User: The target is a bacterial DUF3168 domain-containing protein: MSIESELLAVLQARCPNVYPTIGPHGAPLPRIVFQHVGGRTLRYVENTSNLRNVLMHVAVWADDPAVAFALIRQVEDDLCAHPVLQVEPQGEPTAGIADGAEAQNVYGATQIFSIYGPRD

The starting design is a 72-residue minibinder: SNLSDEEYDALYPESVAEIDEELRAKGVSKKDRKKMIAAAKKFAAKQKTARERLEILLFVAESEYKRWAARQ

Predicted complex (target, then binder):
Amino acid sequence: MSIESELLAVLQARCPNVYPTIGPHGAPLPRIVFQHVGGRTLRYVENTSNLRNVLMHVAVWADDPAVAFALIRQVEDDLCAHPVLQVEPQGEPTAGIADGAEAQNVYGATQIFSIYGPRD
Amino acid sequence: SNLSDEEYDALYPESVAEIDEELRAKGVSKKDRKKMIAAAKKFAAKQKTARERLEILLFVAESEYKRWAARQ
């Protein structure tokens, strides 16, 4: 059990179209893309043998901005209430911009989460 | 939240004015600001609570600006 597997389970409970790092070209909406973008080293902190911290960038894409915003808020609530993970949102959701031909009528809500959880 | 529905509703027109001023300061023409704000109001009006209407107003205005900025 890992941070990534628990995160994926949370996201998949809210959306069937969840992808790490980058979604397939033309992936259906709504979709969620998550990406590891950092984390704090815990090497020098007492009693961290089973603890890991990651910063996760989560992007929700939809054809309606209210859908994107609601979905990322639901994800935030689920992560913050998670029985195993300790989650700290790193700010409010912000607008994302879809690349290329999808830019028209595709709305993104993005947020970074600091997540503490088990190493394995 | 700690705010009442009346407080959220009172913040809505103030936020519209602040959005317009911020867009103007960023160099967005009056014509384009009107379109962006109209889009934000349109999506906000669909929401059922005063809180959601304010949140969606702000979110869509940000999205419309970023879309416009990317095309300059």

How does it sit on the target?

Model: Every structure and binding effect here comes from computational prediction, not laboratory measurement. The binder's third helix lies across a target helix and the neighboring strands. Binder Phe59 rests among target Pro65, Phe69, Ala95 and Ala109, with polar contacts on either side.

User: In the binder, does swapping glutamine 47 to methionine and phenylalanine 59 to valine help or hurt?

Model: It hurts predicted binding badly. Binder Gln47, in a loop, only grazes target Ala66, while Phe59 fills a hydrophobic patch that valine may be too small to cover. The mutant has no reliable placement, so that explanation is an inference.

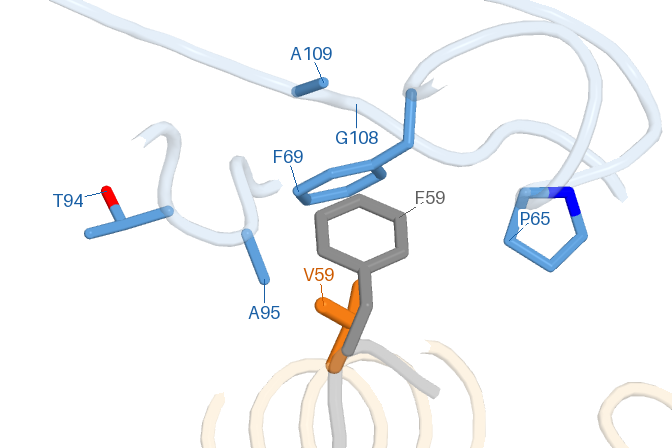
Phenylalanine 59 to valine, with the old side chain gray, the new one orange, and target residues including Pro65, Phe69 and Ala95 blue. Throughout, dashed lines are the polar contacts of just the one model drawn; a bond that most other predictions lack is treated as absent in the text.

User: Do phenylalanine 43 to alanine and glutamate 62 to isoleucine weaken the interaction?

Model: Yes, the modelled interaction weakens greatly. In the baseline, Phe43 on the second helix touches target Pro65 and Tyr107, and Glu62 hydrogen-bonds to the backbone of target Ala95. Isoleucine's side chain cannot make that bond, but the pose is uncertain and neither swap is isolated.

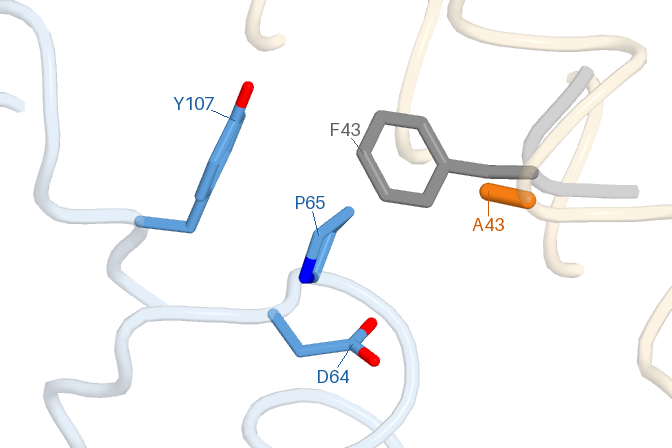
Phenylalanine 43 to alanine, near target Asp64, Pro65 and Tyr107.

User: Is binding increased, decreased or unchanged by glutamate 62 to tryptophan with lysine 66 to arginine?

Model: Sharply decreased, in the prediction. Both original residues hydrogen-bond to the backbone of target Ala95, and binder Lys66 also lies against target Ile97. Bulkier groups may fit this strand poorly, though no dependable pose emerges.

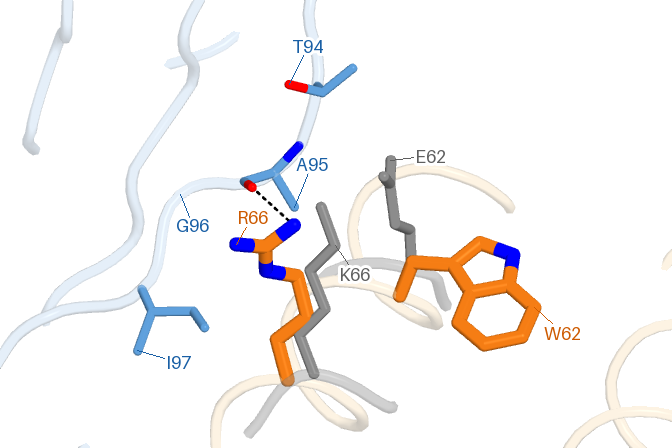
Glutamate 62 to tryptophan and lysine 66 to arginine, along target Thr94 through Ile97.

User: What's the outcome of glutamate 62 and lysine 66 both going to glutamine?

Model: A predicted reduction, with the docking unresolved. Glutamine can still hydrogen-bond, which suggests that polarity alone is not enough beside target Ala95. Charge or reach may matter too.

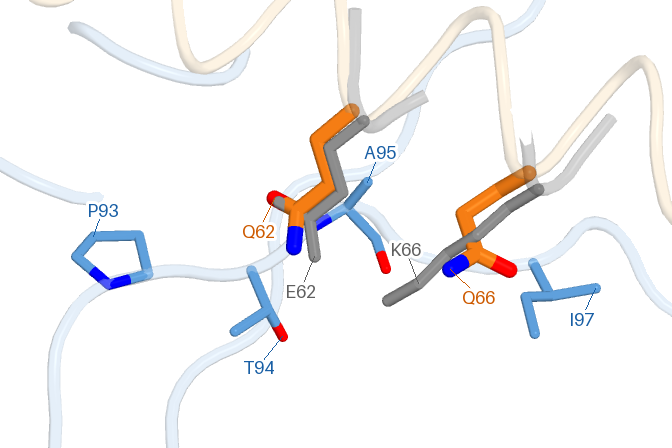
Glutamate 62 and lysine 66 to glutamine, beside target Thr94, Ala95 and Ile97.

User: Should glutamate 62 to threonine and lysine 66 to phenylalanine go into affinity maturation?

Model: No; they seem to undermine computed binding severely. The new contacts are unclear, but threonine is short and phenylalanine's ring lacks a polar group, so both bonds to target Ala95 are probably lost.

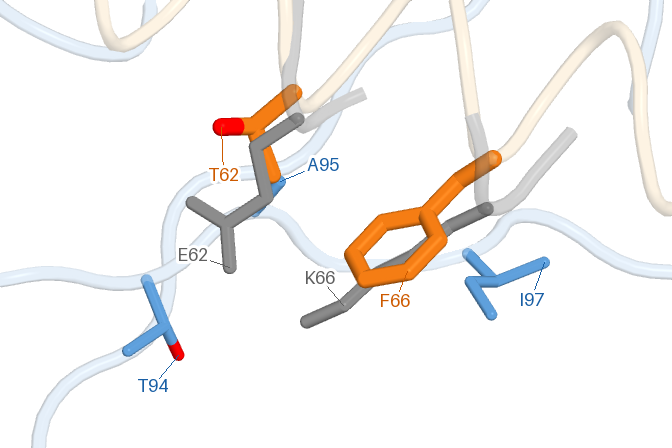
Glutamate 62 to threonine and lysine 66 to phenylalanine, by target Thr94, Ala95 and Ile97.

User: Does phenylalanine 43 to asparagine with lysine 66 to histidine help or hurt?

Model: It is predicted to hurt, and the binder finds no settled position. Asparagine offers less nonpolar surface to target Pro65 and Tyr107, while histidine may not reach the backbone as lysine does.

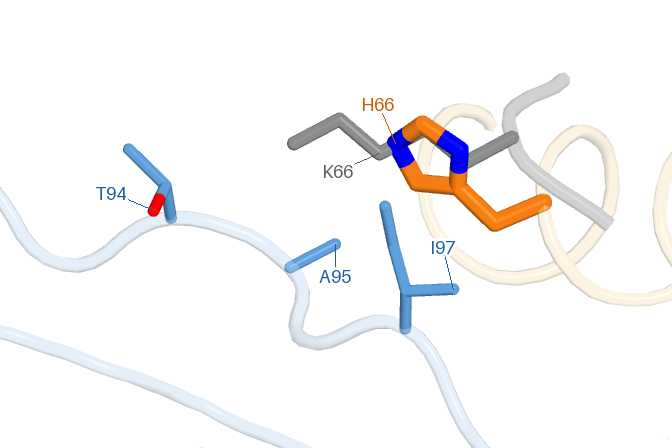
Lysine 66 to histidine, near target Thr94, Ala95 and Ile97.

User: Do lysine 66 to arginine and arginine 67 to lysine weaken the interaction?

Model: Yes, predicted binding falls steeply. Binder Arg67 originally bonds to the backbone of target Ala103 and leans on Tyr107. The exchange preserves charge yet leaves the pose in doubt, suggesting that side-chain geometry matters here.

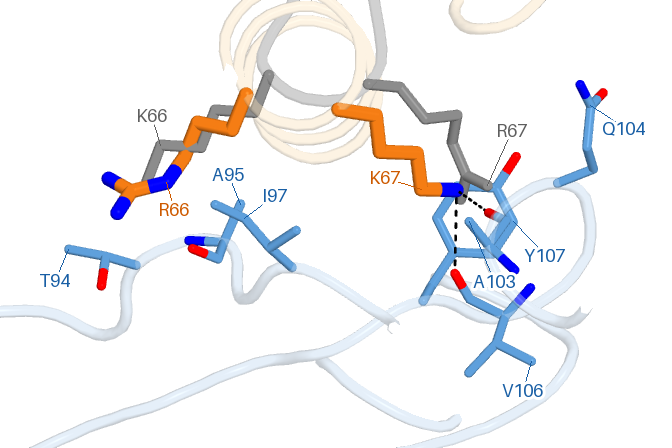
Lysine 66 to arginine and arginine 67 to lysine, near target Ala95, Ala103 and Tyr107.

User: How would you classify glutamine 47 to isoleucine with glutamate 55 to aspartate?

Model: As decreased predicted binding. Binder Glu55 lies against target Phe69 and forms a salt bridge with Arg73. Aspartate is one carbon shorter and may reach both less well, though the mutant's placement is uncertain.

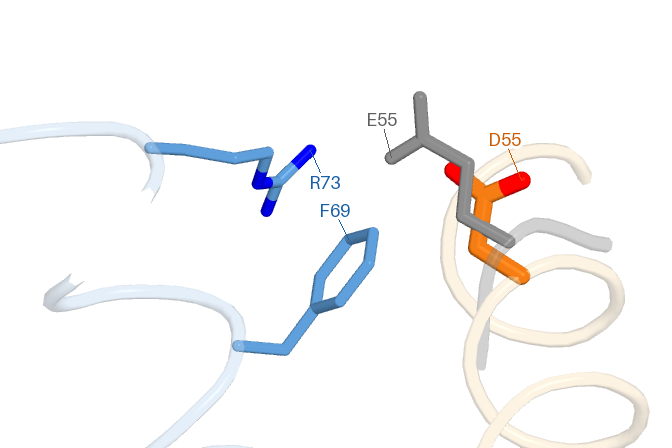
Glutamate 55 to aspartate, beside target Phe69 and Arg73.

User: What's the outcome of glutamate 55 to arginine and lysine 66 to valine?

Model: A large computed reduction, without a trustworthy pose. Arginine would put positive charge beside target Arg73, and valine cannot replace lysine's hydrogen bond to target Ala95.

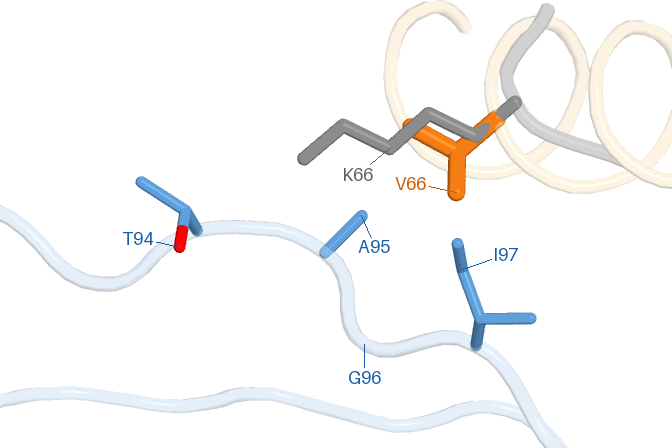
Lysine 66 to valine, along target Thr94 through Ile97.

User: Should phenylalanine 59 to aspartate and valine 60 to methionine go forward?

Model: No; they are expected to undermine binding heavily. The docking is unresolved, but aspartate would bring charge into the hydrophobic patch, and methionine might crowd target Pro65, which binder Val60 touches.

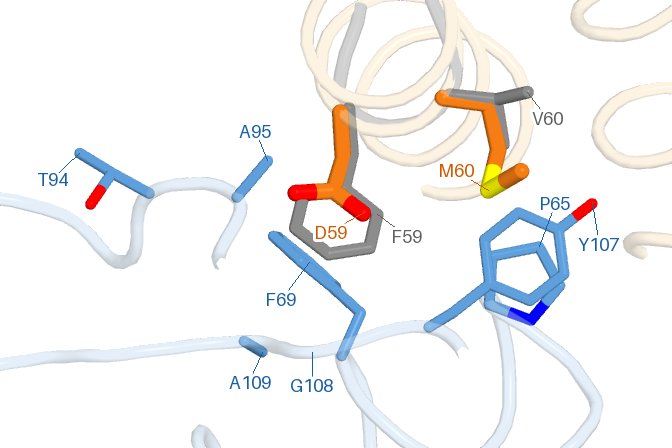
Phenylalanine 59 to aspartate and valine 60 to methionine, overlaid on the baseline pose near target Pro65, Phe69 and Ala95.

User: Does phenylalanine 59 to lysine with glutamate 62 to valine help or hurt?

Model: It hurts modelled binding greatly, leaving no credible placement. A positive charge probably suits the patch around target Phe69 poorly too, and valine gives up the bond to target Ala95.

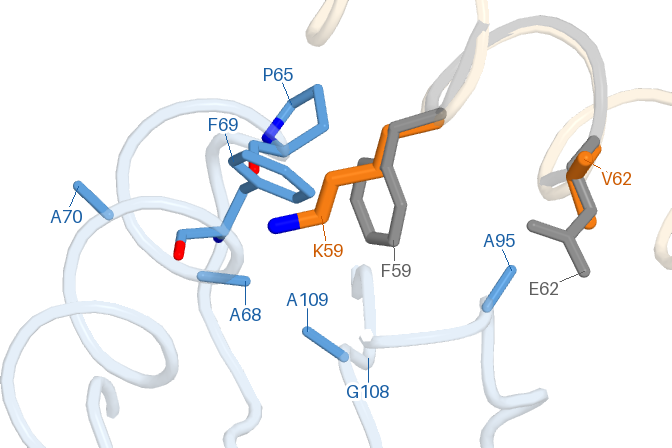
Phenylalanine 59 to lysine and glutamate 62 to valine, overlaid on the baseline pose near target Pro65, Phe69 and Ala95.

User: Do glutamate 64 to tyrosine and arginine 67 to methionine weaken the interaction?

Model: No, the predicted interaction tightens, and this mutant becomes the baseline. Binder Glu64 only brushes target Tyr107, whereas Tyr64 rests against both Pro65 and Tyr107. Binder Met67 gives up the bond to target Ala103 but keeps Tyr107 and adds Asn105. Better nonpolar coverage plausibly explains the pair's gain.

Elsewhere, binder Phe43 shifts from target Pro65 and Tyr107 to Ala66, binder Phe59 gains target Pro93, and binder Glu55 nears the like-charged target Glu92.

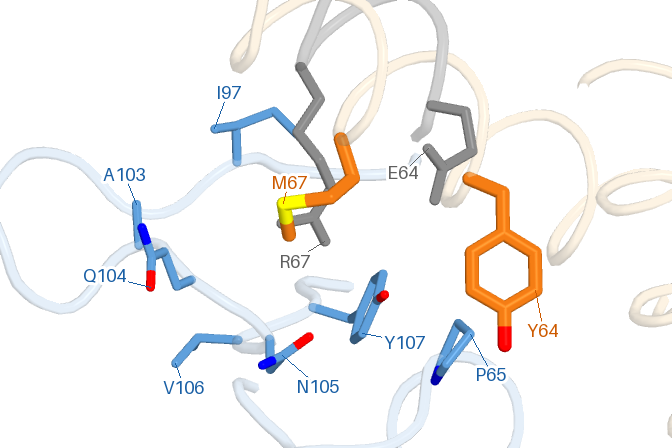
Glutamate 64 to tyrosine and arginine 67 to methionine, near target Pro65, Ala103, Asn105 and Tyr107.

User: How would you classify phenylalanine 43 to tyrosine with arginine 71 to isoleucine?

Model: As greatly decreased predicted binding. Binder Tyr43 touches target Asp64 and Ala66 just as phenylalanine does. However, binder Arg71 hydrogen-bonds to target Asn105, while Ile71 makes no lasting contact, and binder Val60 loses target Ala66. The missing bond is a plausible cause, though not an isolated one.

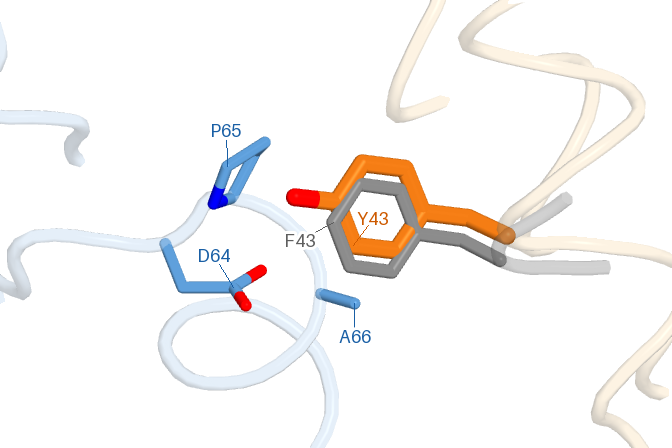
Phenylalanine 43 to tyrosine, beside target Asp64, Pro65 and Ala66.

User: What's the outcome of glutamate 55 to lysine and glutamate 62 to tyrosine?

Model: A large reduction in expected binding, with no clear pose. Lysine might suit target Glu92, but it forfeits the salt bridge to Arg73. Tyrosine may fit poorly where binder Glu62 meets target Ala95.

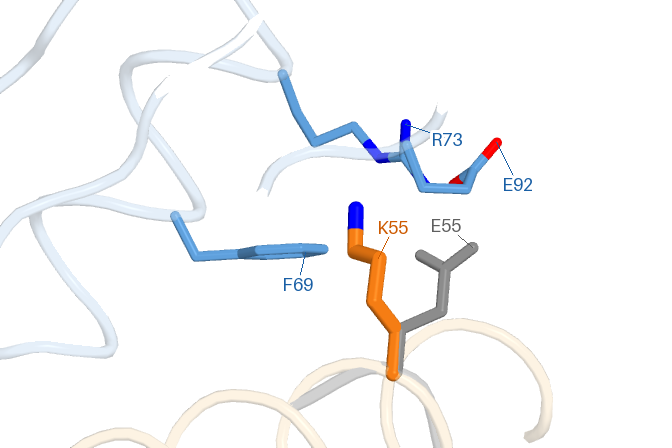
Glutamate 55 to lysine, overlaid on the baseline pose near target Phe69, Arg73 and Glu92.

User: Should glutamate 55 to aspartate and methionine 67 to arginine go into affinity maturation?

Model: No; predicted binding suffers badly. The new contacts are unreliable, but aspartate may again fall short of target Arg73, and restoring arginine may disturb the fit that methionine has against target Asn105 and Tyr107.

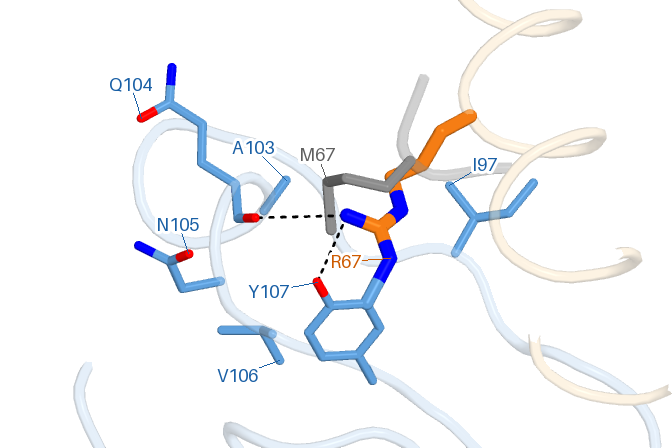
Methionine 67 to arginine, near target Ile97, Asn105 and Tyr107.

User: Does glutamate 55 to aspartate with phenylalanine 59 to methionine help or hurt?

Model: It hurts computed binding severely, and the docking is uncertain. Methionine is hydrophobic but may not match the ring's broad contact with target Phe69 and the strands. The shortened acid could also be responsible.

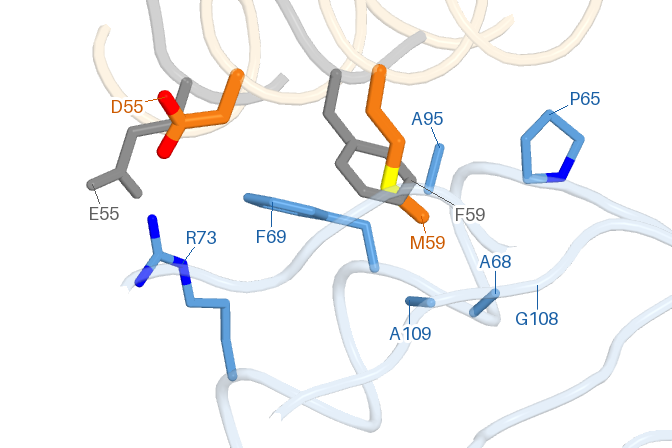
Glutamate 55 to aspartate and phenylalanine 59 to methionine, near target Phe69, Arg73 and Ala95.

User: Do phenylalanine 43 to alanine and isoleucine 56 to threonine weaken the interaction?

Model: No, the predicted interaction tightens greatly, making this the baseline. Binder Phe43 contacts target Asp64 and Ala66, whereas Ala43 only skims Ala66. Binder Ile56, on the third helix, contacts target Ala66 and Phe69, whereas Thr56 just grazes Phe69. These thinner contacts do not explain the gain, though smaller side chains may let the helix seat better. Alanine 43 also appears in a losing mutant, so its effect cannot be read apart from its context.

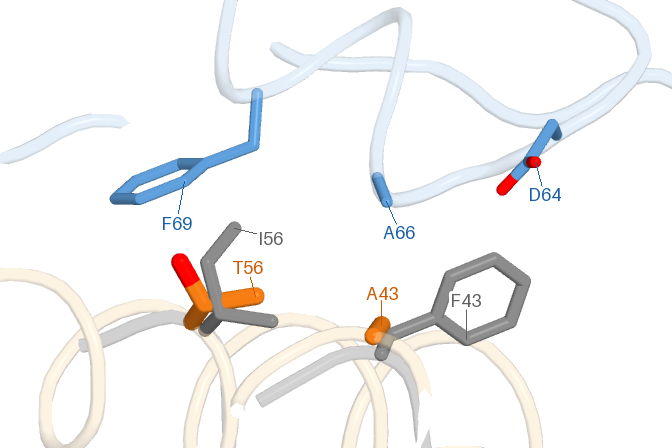
Phenylalanine 43 to alanine and isoleucine 56 to threonine, near target Asp64, Ala66 and Phe69.

User: Which design comes out best, and what does this target want?

Model: The best carries Ala43, Thr56, Tyr64 and Met67, and is predicted to bind far better than the start, with a confidently modelled interface: SNLSDEEYDALYPESVAEIDEELRAKGVSKKDRKKMIAAAKKAAAKQKTARERLETLLFVAESYYKMWAARQ

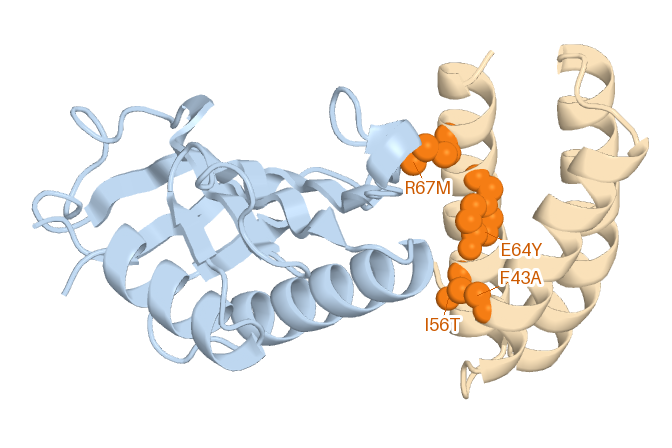
The final complex, with the target pale blue, the binder pale orange, and side chains that differ from the start as orange spheres.

The predictions favor an interface carried by the binder's third helix. Aromatic Phe59 covers the patch around target Phe69 and Ala109, and the long acid Glu55 pairs with target Arg73. Binder Glu62 and Lys66 meet target Ala95, with lysine bonding to its backbone. Binder Val60, Ser63, Tyr64 and Met67 supply uncharged surface around target Pro65 and Tyr107, while binder Arg71 donates a hydrogen bond to target Asn105.

Because the swaps come in pairs, single-position lessons are tentative. The predictions favor smaller side chains at binder positions 43 and 56 together. They disfavor losing the ring at 59, shortening or reversing the acid at 55, and replacing Glu62 or Lys66.